# Antibody Fv design against a putative signal transducing protein

The starting design is an antibody Fv for which the model finds no reliable way of sitting on the target, a putative signal transducing protein from an uncultured Draconibacterium sp. (possibly one domain of it). All structures and outcomes here are computed, plausible but untested by experiment.

Starting design: VH: EVQLVESGGDLVKPGGSLKLSCAASGFTVTRYYMSWVRQTPDKRLEWVATITGRGGRTYYPDSVKGRFTISRDNAKNTLYLQMSSLKSEDSAMYYCARNLRTANGPFDYWGQGTLVTVSA VL: DIVMTQSPSSLTVTAGEKVTMSCTSSQSLLDEEYGYTFLTWYQQKPGQPPKVLIYWASIRFSGVPDRFTGSGSGTDFTLTISSVQAEDLAVYYCQNTFDRPLTFGGGTKLELK

Target: MNRLVKLVSFDSVMDIKFNLLKDMLDEAGIAYISNNENMRAVKPALSMMPSNLLIDVLVYEENLDEALTILKSID

Numbering runs sequentially along each chain, without a standard antibody scheme. Each round mutates the reference, the best design so far, and is compared with it.

Round 1. Heavy-chain G55E in CDR-H2 and A103P in CDR-H3 come together, at positions with no dependable contacts in the starting design. The variant is predicted to bind more tightly and becomes the reference. Heavy-chain P103 rests against target L4, Y32, I33 and Y60, while heavy-chain E55 lies against target E66 despite their like charges. Proline may stiffen the loop and suit this largely hydrophobic patch, but the round cannot apportion the credit.

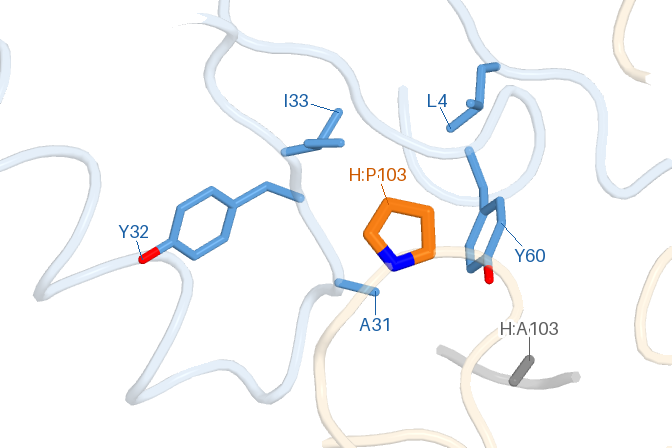
Heavy-chain A103P with target L4, A31, Y32, I33 and Y60; in close-ups the old side chain is gray, the new one orange and the target's residues blue. The close-ups each come from a single predicted structure, whose polar contacts are dashed; the discussion ignores those that don't recur across predictions.

Round 2. Heavy-chain R57K replaces a CDR-H2 arginine that hydrogen-bonds to target N63. Predicted binding is about the same, and the reference keeps R57. The lysine only grazes target E62, so the arginine's hydrogen bond seems dispensable.

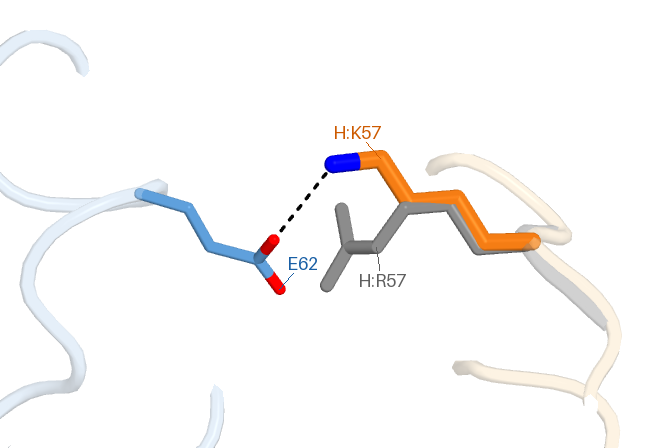
Heavy-chain R57K beside target E62.

Round 3. Light-chain Y34R changes a CDR-L1 tyrosine that lies against target L4 and L58 and has a backbone hydrogen bond with target K43. The variant comes out far behind in the prediction. It has no reliable placement, probably because a flexible, charged side chain covers two leucines poorly.

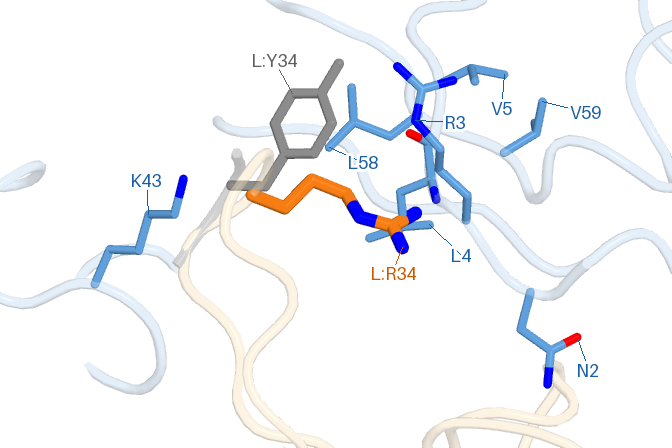
Light-chain Y34R near target L4, K43 and L58.

Round 4. Heavy-chain Y33H alters a CDR-H1 tyrosine that hydrogen-bonds to target E62 and N63. This design is predicted to bind much more weakly, and its position on the target becomes uncertain. Histidine can form hydrogen bonds but may be too short to reach these partners.

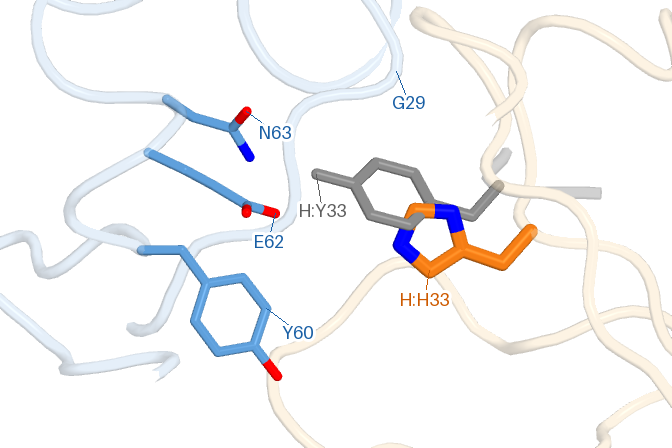
Heavy-chain Y33H with target G29, Y60, E62 and N63.

Round 5. Heavy-chain Y33L puts leucine in place of the same partner of target E62 and N63. It comes out behind in the prediction, with no settled binding mode. Leucine has no polar group to offer, which again suggests that the position needs tyrosine's hydroxyl and reach.

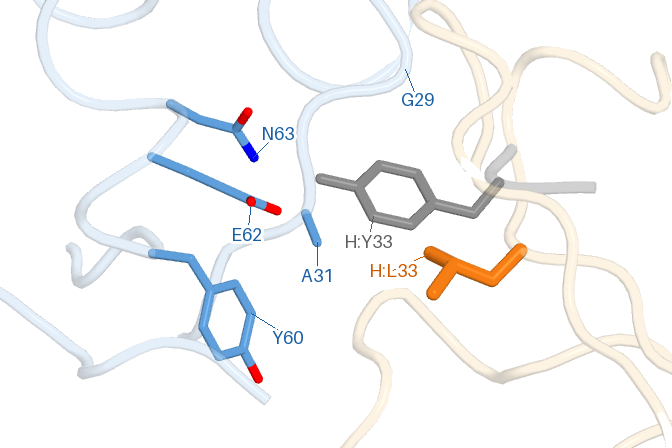
Heavy-chain Y33L with target G29, A31, Y60, E62 and N63.

Round 6. Heavy-chain R31E, at a CDR-H1 residue lying against target E27, is combined with light-chain Y34R, at the tyrosine on target L4 and L58. The pair is predicted to bind far more weakly and cannot be placed reliably. A glutamate might repel target E27, but Y34R alone already has a large cost, so the effect of R31E is unknown.

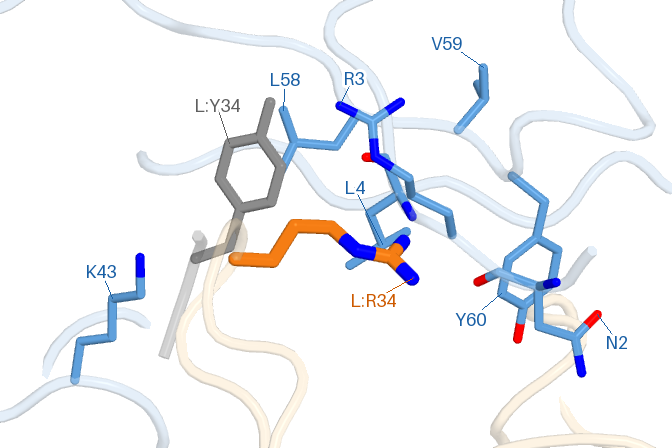
Light-chain Y34R among target N2, R3, L4, K43 and L58.

Round 7. Light-chain Y36Q replaces a CDR-L1 tyrosine in contact with target L4, I33 and V42. The prediction puts the variant behind and leaves its placement unresolved. Glutamine probably lacks the broad ring face that these aliphatic side chains favor.

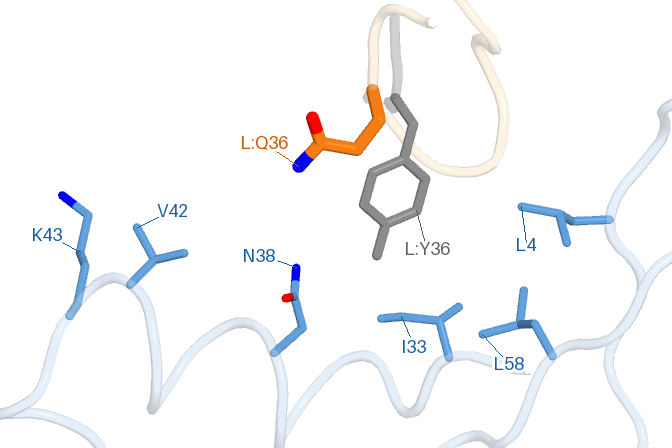
Light-chain Y36Q near target L4, I33 and V42.

Round 8. Heavy-chain Y33T and light-chain Y34E replace the tyrosines that meet target E62 and N63, and target L4 and L58, respectively. The design comes out far behind in the prediction, without a dependable orientation. Threonine is probably too short and glutamate too polar, though their effects cannot be separated.

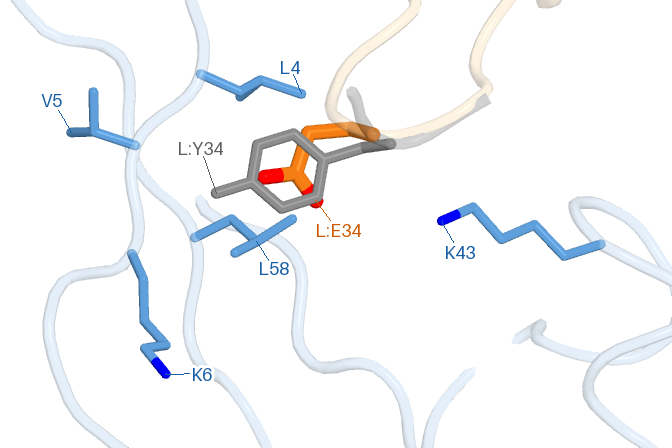
Light-chain Y34E near target L4, K6, K43 and L58.

Round 9. Light-chain Y36D puts aspartate where tyrosine touches target L4, I33 and V42. The variant is predicted to bind much more weakly. No reliable complex emerges, likely because a short, charged side chain both uncovers the hydrophobic patch and is costly to bury.

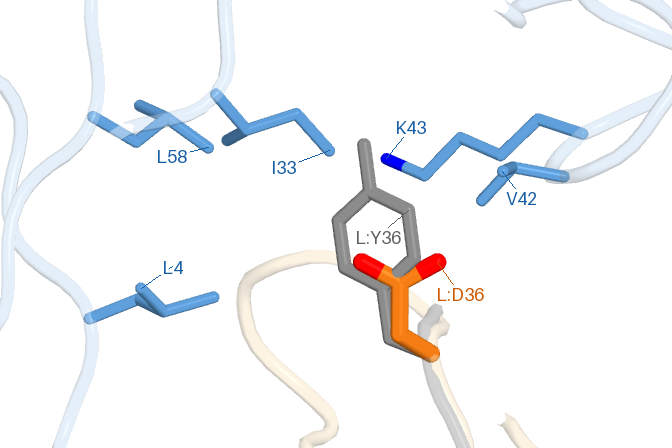
Light-chain Y36D near target L4, I33 and V42.

Round 10. Light-chain W56A removes a CDR-L2 ring that rests on target I33 and V42. The prediction is essentially level, and the reference keeps W56. Alanine makes no lasting contact, and heavy-chain R101 loses its hydrogen bond to the backbone of target D26. Neither interaction appears essential.

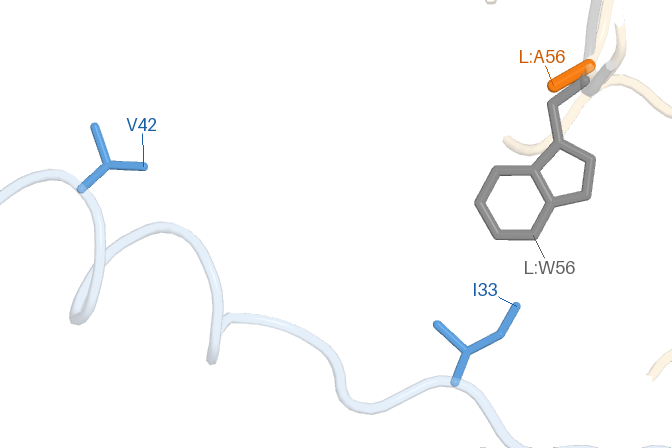
Light-chain W56A with target I33 and V42.

Round 11. Heavy-chain G53E adds a side chain where CDR-H2 just brushes target A28 and G29. This variant comes out behind in the prediction and has no well-defined placement. There may be too little room for glutamate, or the loop may need glycine's backbone freedom.

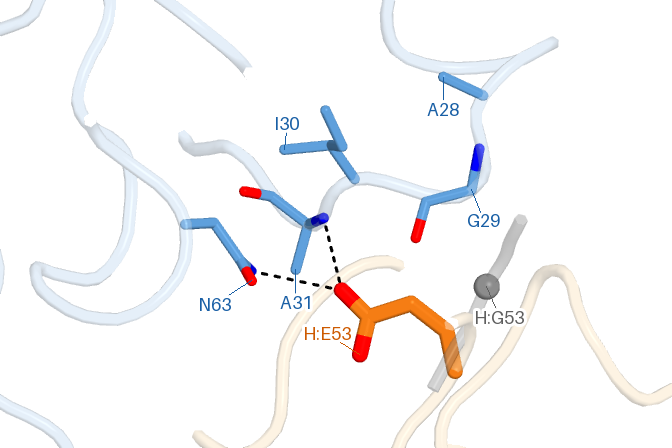
Heavy-chain G53E near target A28, G29, I30, A31 and N63.

Round 12. Heavy-chain N104S shortens a CDR-H3 residue that lies against target Y60 and hydrogen-bonds to it, including through the backbone. The variant is predicted to bind more tightly and is the new reference. Serine keeps the hydrogen bonding but gives up the packing. A smaller polar residue may fit more easily, though the contacts show no obvious gain.

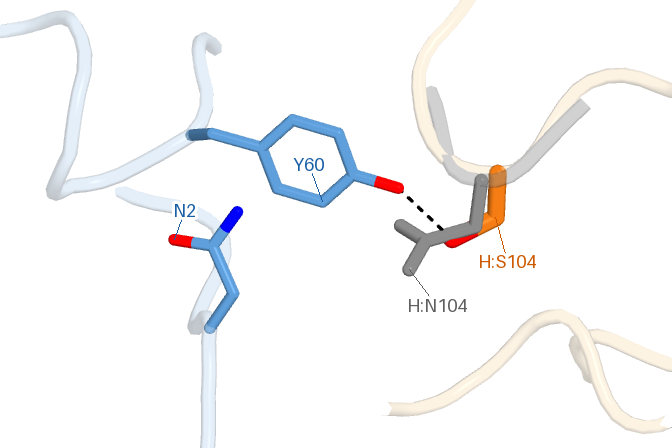
Heavy-chain N104S with target N2 and Y60.

Round 13. Light-chain F38W enlarges a CDR-L1 ring that touches target L4. It is predicted to bind more weakly. The tryptophan meets target I33 and Y60 instead, and heavy-chain T102 now touches target Y60. Heavy-chain S104 gains a hydrogen bond to target N2 but loses the backbone one with target Y60. The larger ring probably disturbs the fit of CDR-H3.

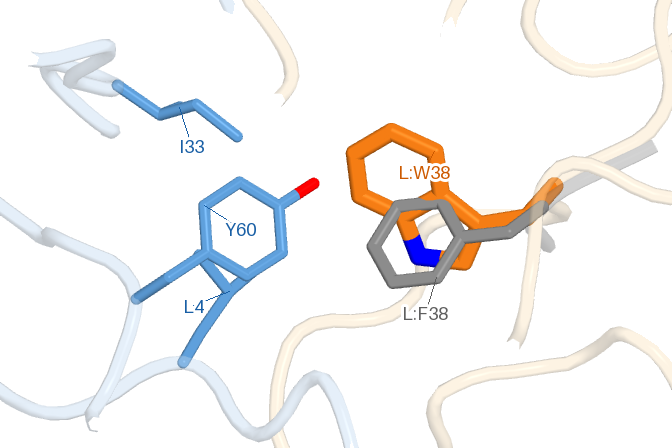
Light-chain F38W with target L4, I33 and Y60.

Round 14. Light-chain Y36Q is tried on the current reference, where the tyrosine touches target I33 and hydrogen-bonds to target N35. Here it comes out far behind in the prediction, again with uncertain placement. Glutamine's hydrogen-bonding ability apparently cannot make up for the ring.

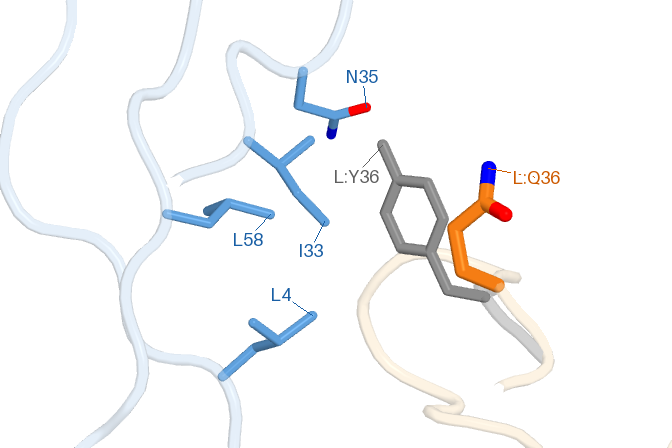
Light-chain Y36Q near target L4, I33, N35 and L58.

Round 15. Heavy-chain E55G restores the original glycine at the position lying against target E66. The reversion is predicted to bind more weakly, so E55 stays. Glycine has no persistent contact, and heavy-chain Y33 loses its hydrogen bond to target E62. Heavy-chain R54 trades its backbone hydrogen bond with target A28 for a bond to the backbone of target E27, while heavy-chain R101 gains a backbone bond with target Y32. E55 thus helps in this background despite its charge, perhaps by keeping the neighboring loops in register.

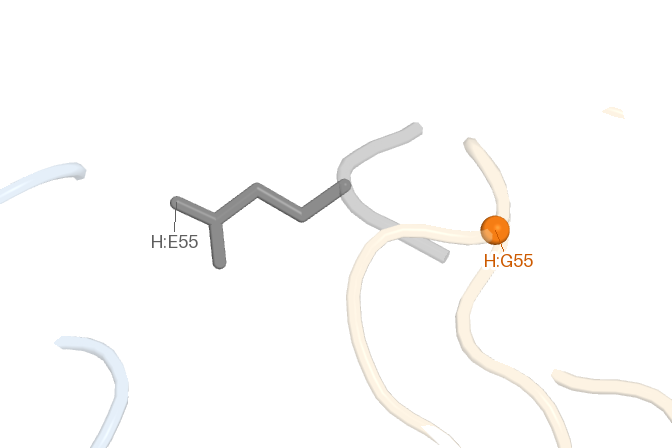
Heavy-chain E55G, with no target residue close enough to be drawn.

Round 16. Light-chain Y34F removes the hydroxyl from the ring on target L4 and L58. The variant comes out ahead in the prediction and takes over as the reference. Phenylalanine keeps both leucines covered. Together with the charged replacements, this suggests that the site favors a nonpolar ring and has little use for the hydroxyl.

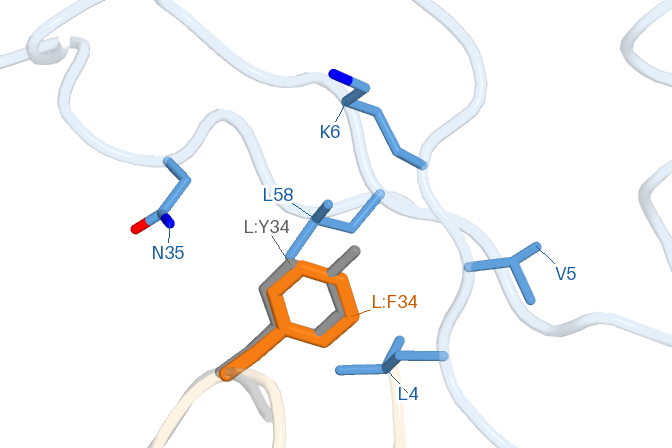
Light-chain Y34F with target L4, V5, K6, N35 and L58.

Round 17. Heavy-chain L100K changes a CDR-H3 residue with no lasting hold on the target. The design is predicted to bind more tightly and becomes the reference. Lysine makes no stable contact either, so the contacts do not explain the gain.

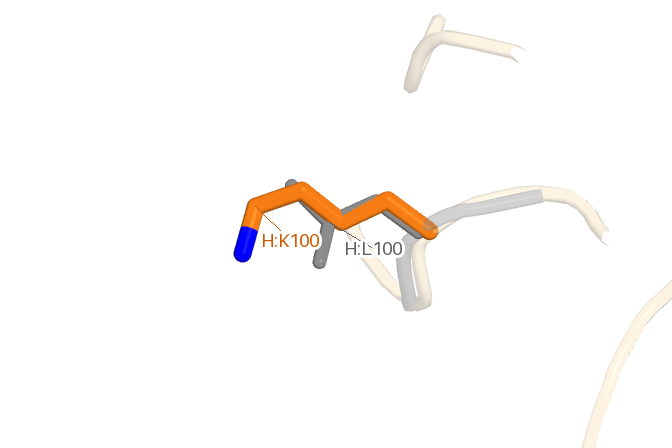
Heavy-chain L100K, with no target residue near enough to be drawn.

The best design overall is the round 17 variant, carrying heavy-chain G55E, L100K, A103P and N104S and light-chain Y34F. It is predicted to bind far more tightly than the start, and its modelled interface is well defined.

Final design: VH: EVQLVESGGDLVKPGGSLKLSCAASGFTVTRYYMSWVRQTPDKRLEWVATITGREGRTYYPDSVKGRFTISRDNAKNTLYLQMSSLKSEDSAMYYCARNKRTPSGPFDYWGQGTLVTVSA VL: DIVMTQSPSSLTVTAGEKVTMSCTSSQSLLDEEFGYTFLTWYQQKPGQPPKVLIYWASIRFSGVPDRFTGSGSGTDFTLTISSVQAEDLAVYYCQNTFDRPLTFGGGTKLELK

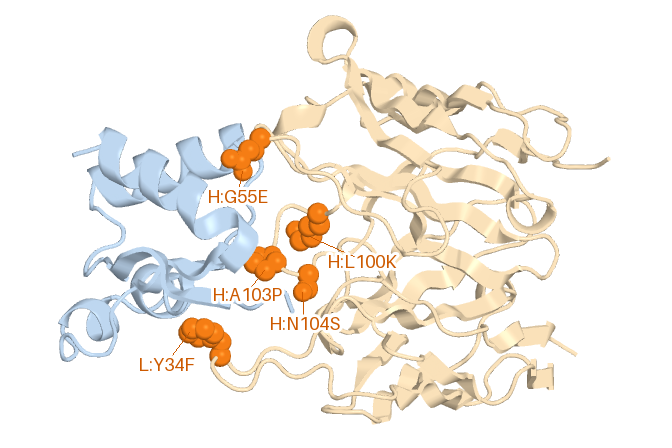
The final complex, with the target pale blue, the binder pale orange and the side chains that differ from the start as orange spheres.

On the target's hydrophobic strand surface of L4, I33, L58 and Y60, the predictions favor rings of the right size: phenylalanine at light-chain 34 and 38 and tyrosine at light-chain 36. Heavy-chain P103 shares this patch, although it is never tested alone, and a small polar serine at heavy-chain 104 suits target Y60.

On the adjoining helices, they favor tyrosine at heavy-chain 33 for target E62 and N63, glycine at heavy-chain 53 beside target A28 and G29, and glutamate over glycine at heavy-chain 55. Heavy-chain R101 and light-chain R100 form salt bridges with target D26 and E62, respectively, but neither is varied. Lysine is preferred to leucine at heavy-chain 100, while heavy-chain 57 tolerates lysine and light-chain 56 tolerates alanine.

The predictions disfavor charge at light-chain 34, a polar side chain without a ring at light-chain 36, extra bulk at light-chain 38 or heavy-chain 53, and shorter substitutes for heavy-chain Y33.